# Exploring a minibinder for a BAH domain protein

The target is a BAH domain-containing protein from Pentapetalae: MAKPKAPRRTLDSYTVKHINKTIRAGDCVLMRPSDQSKPSYVAKIDRIEADGRGANVKVHVRWYYRPEESIGGRRQFHGSKEVFLSDHFDVQSADTIEGKCTVHTFKSYTKLDAVGNEDFFCRFEYNSSTGAFDPDRVAVYVLQVRDALQP

The starting design is a 92-residue helical minibinder: MEYEELVDKVAPLIQHFLDTRIMKREQIEEAKEFIEKLKEFLEMFEEKREEIIYYLQFGSGYTLGDLFEVQMKIIDTEYMISKLEDMIEISQ

The site includes a target loop carrying R75, Q76, F77 and E82, a helix carrying F106 and T110, and nearby F121 and R123. Binder helices 1 and 3 cover this surface, and the start of helix 3 also reaches target Y141, V142 and V145. All structures, and all judgments of whether binding rises, falls or holds, are computed rather than measured.

Each trial replaces binder residues in the best design so far, and only improvements carry forward.

## Trial 1: V7A and Y79H

Q: Would V7A with Y79H be a step backward for this binder?

A: Yes, predicted binding worsens greatly. In the starting design, binder V7 rests on target Q76 and F77, while binder Y79 lies against F77, H78 and F133 and hydrogen-bonds to E82. The variant cannot be placed reliably. Both replacements shrink side chains around F77, so either could be responsible.

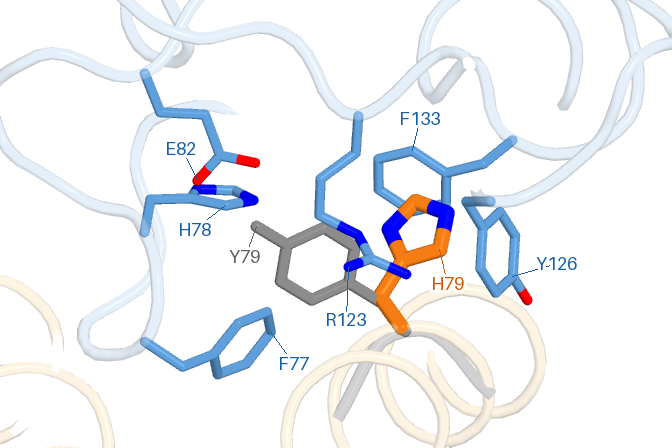
Y79H is overlaid on the earlier pose near target F77, H78 and E82, with the old side chain gray, the new one orange and target residues blue. The close-ups each come from a single predicted structure, whose polar contacts are dashed; the text follows the consensus of the predictions, so the two can differ.

## Trial 2: I14H

Q: After I14H, does the binder bind more or less avidly?

A: Far less avidly, the prediction suggests. Binder I14, in helix 1, only grazes target F77, yet histidine leaves the binding arrangement uncertain. So light a contact explains little; perhaps isoleucine supports the binder's own packing.

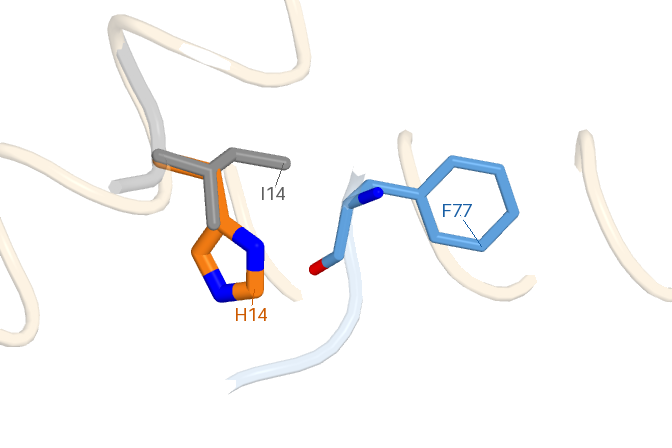
I14H is overlaid on the earlier pose beside target F77.

## Trial 3: L64E

Q: Does L64E make the binder stick better?

A: No, predicted binding stays roughly where it was. Binder L64, in helix 3, touches target V142 and R146, whereas glutamate finds no lasting partner. Binder L67 also loses target V145, which suggests that these contacts contribute little.

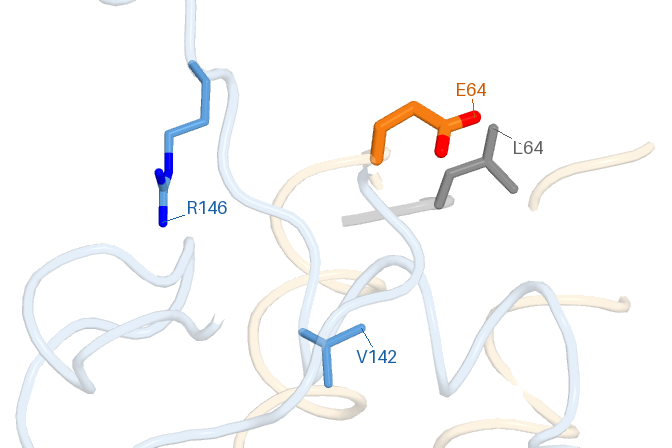
L64E is shown with target V142 and R146.

## Trial 4: M80Y

Q: Would M80Y hurt the binder's grip?

A: Yes, it is expected to weaken binding severely. Both side chains reach target F77 from helix 3, but with tyrosine, binder V7 loses Q76 and F77, and binder D8 loses its hydrogen bond to Q76. The bulky ring may push helix 1 off the loop.

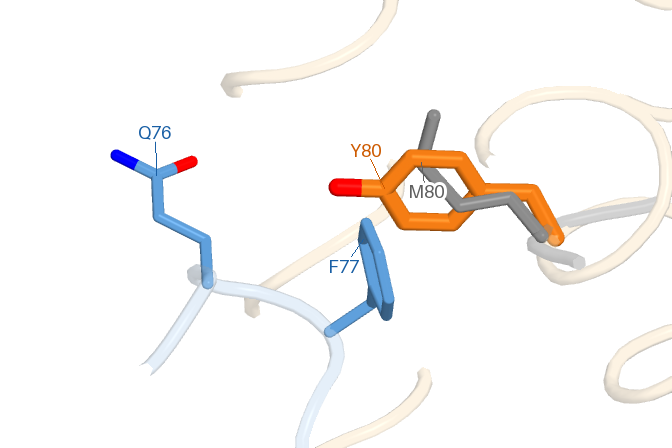
M80Y is shown with target Q76 and F77.

## Trial 5: L56K and L67F

Q: Do L56K and L67F strengthen or weaken the complex?

A: They greatly weaken the modelled complex. In helix 2, binder K56 leans on target L149, which leucine only brushed. In helix 3, binder F67 keeps leucine's contact with target V145 but loses Y141 and V142. Binder I75 also loses target F133. The ring may fit poorly, but neither replacement is tested alone.

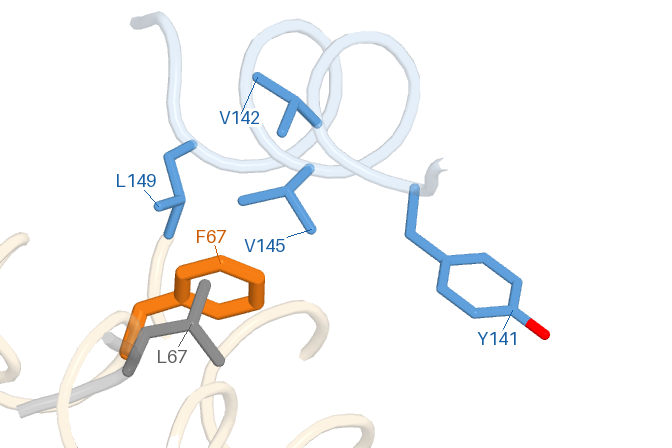
L67F is shown with target Y141, V142, V145 and L149.

## Trial 6: I75Q and K83R

Q: Would I75Q with K83R be a step backward?

A: No, it is a predicted step forward, and this becomes the best design so far. In helix 3, binder Q75 keeps isoleucine's contact with target F133 and adds V138. Binder R83, like lysine, forms a salt bridge with target E82 and touches F106, although it sits near the like charge of R123. Arginine's broad, flat end may suit this mixed acidic and aromatic surface, but the gain belongs to the pair.

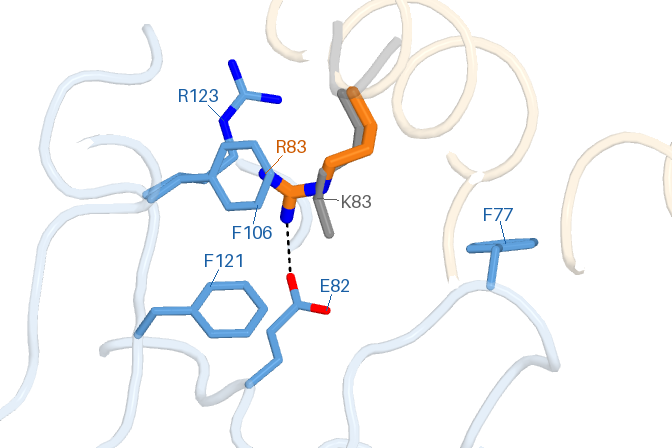
K83R is shown with target E82, F106 and R123.

## Trial 7: Y79K

Q: After Y79K, is the target held more or less avidly?

A: Much less avidly, by prediction. Binder Y79 nestles among target F77, H78 and F133 and hydrogen-bonds to E82; with lysine, no dependable arrangement emerges. Lysine could in principle pair with E82, so opposite charge alone seems a poor substitute for the ring and its hydroxyl.

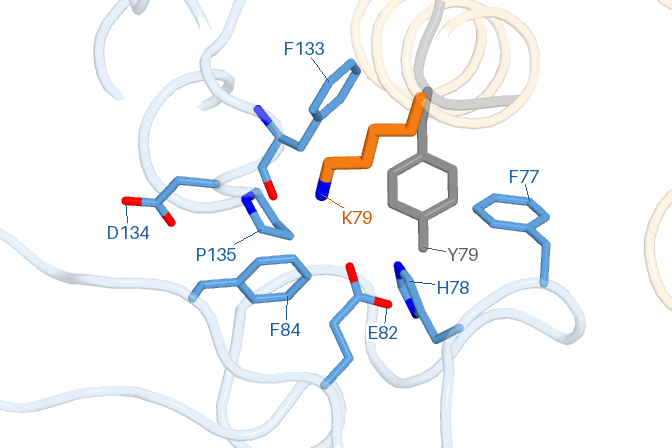
Y79K is overlaid on the earlier pose near target F77, H78, E82 and F133.

## Trial 8: I90A

Q: Does I90A help the binder stick?

A: No, computed binding is about the same. Near the end of helix 3, binder I90 touches target F106 and K107, while alanine touches T110 instead. A large side chain appears unnecessary here.

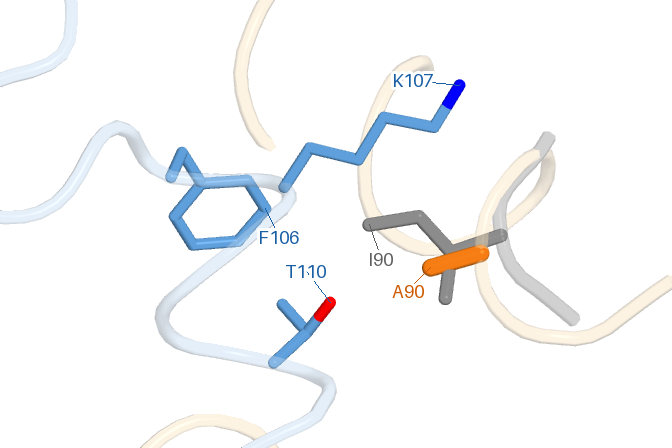
I90A is shown with target F106, K107 and T110.

## Trial 9: L18E

Q: Would L18E loosen the binder's grip?

A: Yes, it is predicted to weaken binding. Binder L18, in helix 1, sits against target F106 and F121. Glutamate keeps F121 and gains hydrogen bonds to S80 and the K81 backbone, but loses F106. Those bonds probably fail to repay the cost of drawing a charge out of water beside aromatic rings.

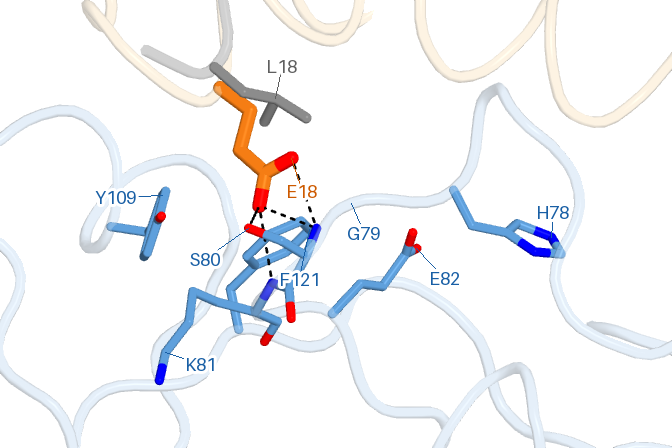
L18E is shown with target G79, S80, K81 and F121.

## Trial 10: S91A

Q: Does S91A strengthen or weaken the complex?

A: It does neither in the prediction. At this position at the end of binder helix 3, neither serine nor alanine holds a contact with the target.

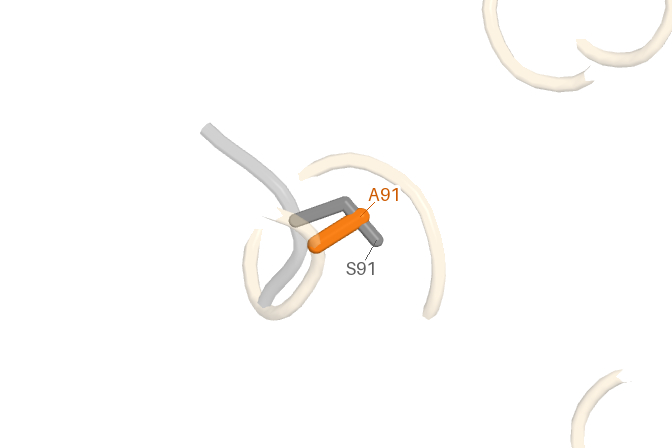
S91A is shown with no target residue close enough to draw.

## Trial 11: Q57L

Q: Would Q57L set this binder back?

A: No, the prediction is more like standing still. Binder Q57, in helix 2, skims target L149, and leucine has no regular partner. The binder shifts: its Y79 and S82 gain target F124, while its L64 and L67 lose V142. These changes may offset each other.

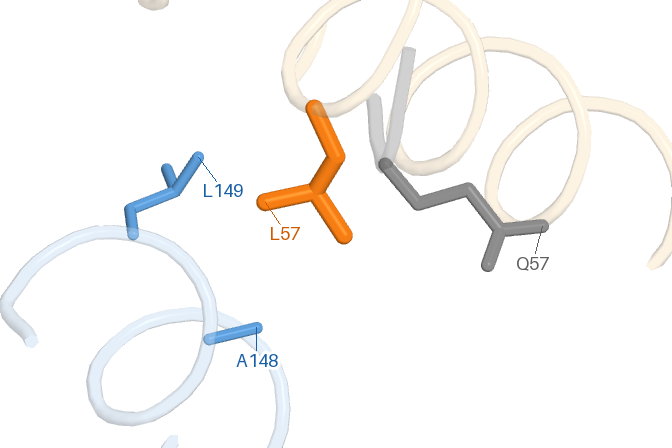
Q57L is shown with target A148 and L149.

## Trial 12: Q75N

Q: After Q75N, does the binder bind more or less avidly?

A: Apparently neither; modelled binding looks unchanged. Asparagine retains glutamine's contacts with target F133 and V138 and adds hydrogen bonds to the F133 and D134 backbone. These may merely replace bonds to water. The binder keeps Q75.

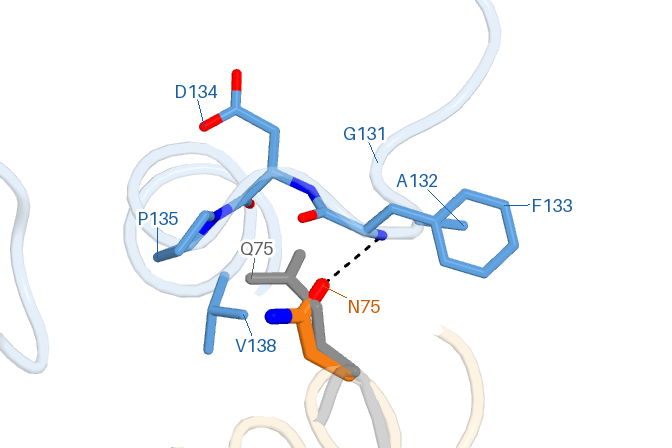
Q75N is shown with target F133, D134 and V138.

## Trial 13: A11Y

Q: Does A11Y make the binder stick better?

A: No, it makes predicted binding far worse. Tyrosine, like alanine, meets target Q76 and F77 from helix 1, but binder V7 and D8 both lose Q76. As with M80Y, extra bulk seems to pry neighbours off this loop.

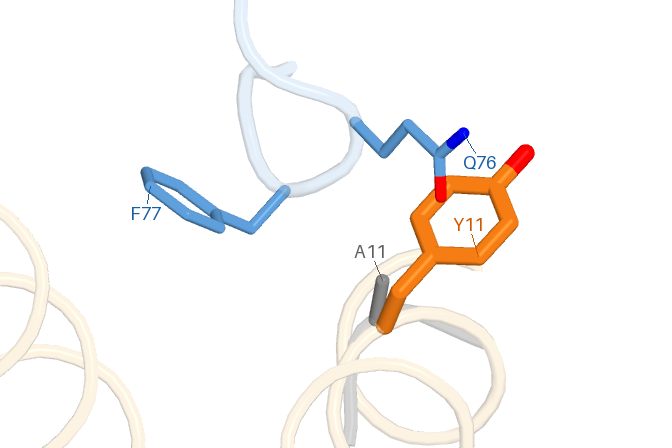
A11Y is shown with target Q76 and F77.

## Trial 14: S82V

Q: Would S82V hurt the binder's grip?

A: No, it improves the predicted grip, and joins I75Q and K83R in the best design so far. Binder S82, in helix 3, hydrogen-bonds to target R123 and touches F133; valine rests on F124 instead. The binder shifts, and its Y79 gains F124 and a hydrogen bond to the F77 backbone, while contacts with target Y141, V142 and R146 fall away. Nonpolar packing around F124 plausibly outweighs the losses.

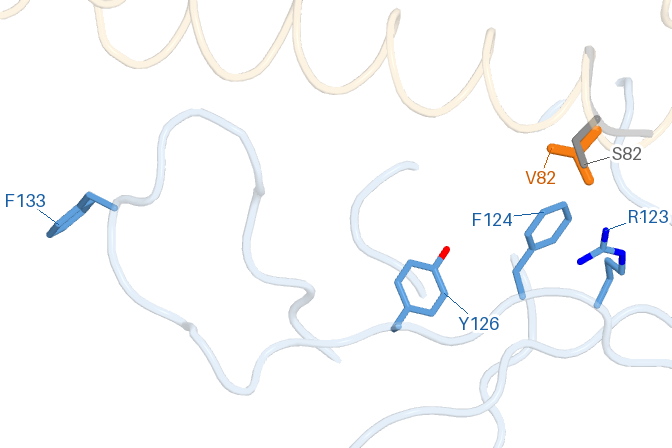
S82V is shown with target R123, F124 and F133.

## Trial 15: L67V and R83K

Q: Do L67V and R83K strengthen or weaken the complex?

A: They weaken it sharply in the prediction. Binder L67 has no stable target partner by now, but valine meets Y141, V142 and V145 as the binder shifts. Binder K83 keeps the salt bridge to target E82 but loses F106, and binder Y79 loses its bond to the F77 backbone. Either replacement could favor this arrangement.

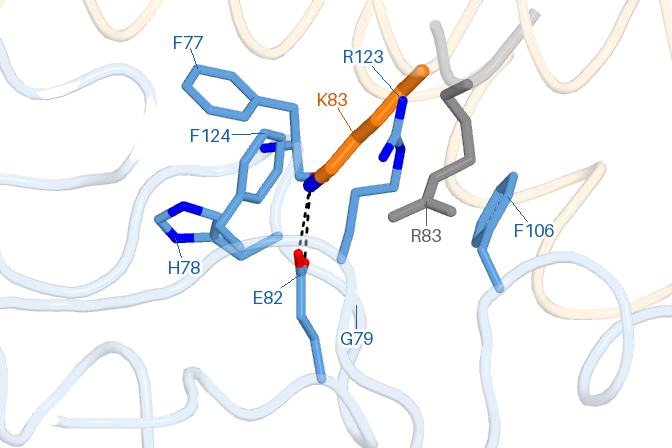
R83K is shown with target F77, E82 and F106.

## Trial 16: R49E and I90M

Q: Would R49E with I90M be a step backward?

A: No, computed binding essentially stands still. Binder position 49, in helix 2, makes no persistent target contact with either charge. Binder M90 keeps target K107 but loses F106, again suggesting a tolerant position.

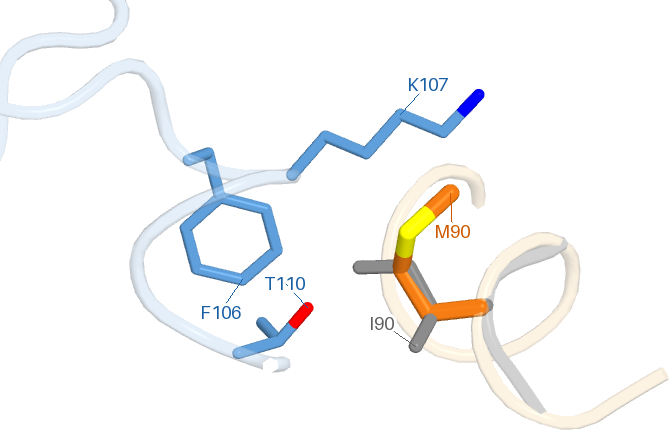
I90M is shown near target F106, K107 and T110, with the old binder overlaid on the new pose.

## Trial 17: L18F and R83K

Q: After L18F and R83K, is the target held more or less avidly?

A: Less avidly, the prediction suggests. Binder F18 keeps target F106 and F121 and adds G79, while binder K83 retains arginine's contacts with E82 and F106. The contacts do not explain the decline, and either replacement could cause it.

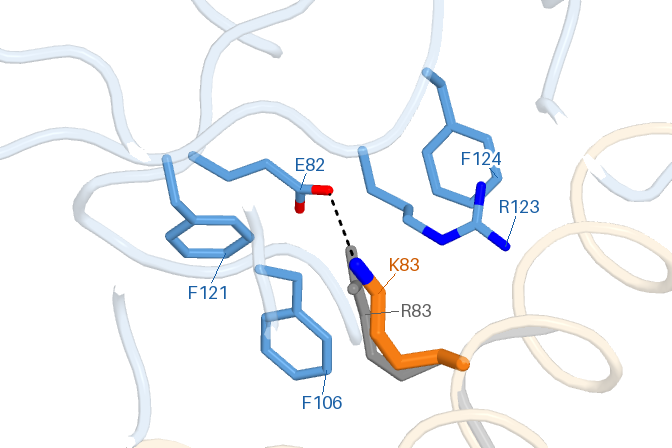
R83K is shown near target E82, F106 and F121, with the old binder overlaid on the new pose.

## Trial 18: D76Q and D86E

Q: Do D76Q and D86E make the binder stick better?

A: No, predicted binding is much worse. In helix 3, binder D76 forms a salt bridge with target R75 and touches F77, while binder D86 pairs with R123 and touches F106. The variant has no trustworthy placement. Glutamine removes one charge and glutamate extends the other's reach, so either bridge might suffer.

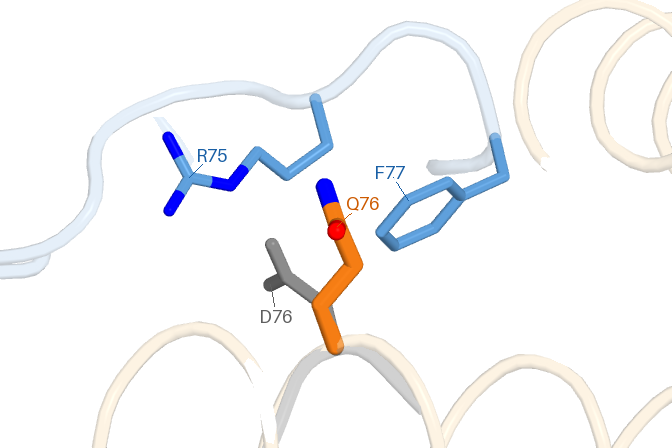
D76Q is overlaid on the earlier pose beside target R75 and F77.

## The resulting design

The best design overall carries I75Q, S82V and K83R. It is predicted to bind far better than the start, and its interface is modelled with confidence.

Its sequence is: MEYEELVDKVAPLIQHFLDTRIMKREQIEEAKEFIEKLKEFLEMFEEKREEIIYYLQFGSGYTLGDLFEVQMKIQDTEYMIVRLEDMIEISQ

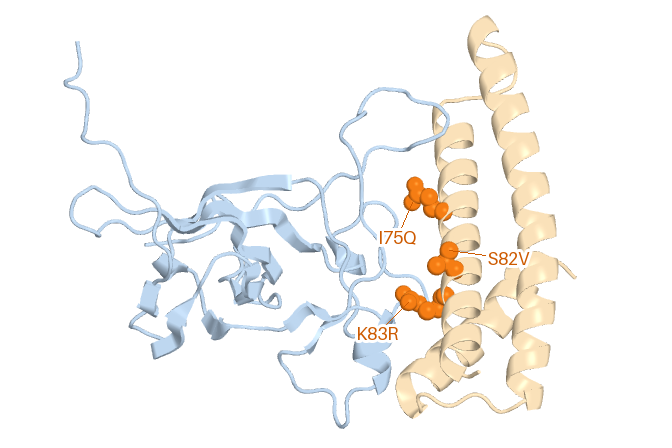
The final complex shows the target in pale blue and the binder in pale orange, with side chains that differ from the start as orange spheres.

## What this target wants

The predictions favor nonpolar contact with target F77, F106, F121 and F124, bordered by salt bridges. On binder helix 3, that means tyrosine at 79 for both packing and hydrogen bonding, and a compact nonpolar valine at 82. Binder D76, R83 and D86 complement target R75, E82 and R123, respectively, although these positions are tested only in paired replacements. Either glutamine or asparagine serves at binder position 75.

On binder helix 1, the predictions favor small alanine at 11, isoleucine at 14 and leucine at 18, with V7 and D8 staying against target Q76. Binder positions 49, 57, 64, 90 and 91 tolerate the replacements tried, without gain.

The predictions argue against bulky rings at binder positions 11 and 80, histidine at 14, and charged side chains at 18 or 79. Extra hydrogen bonds alone do not ensure better predicted binding, especially when they cost contact with the target's aromatic rings.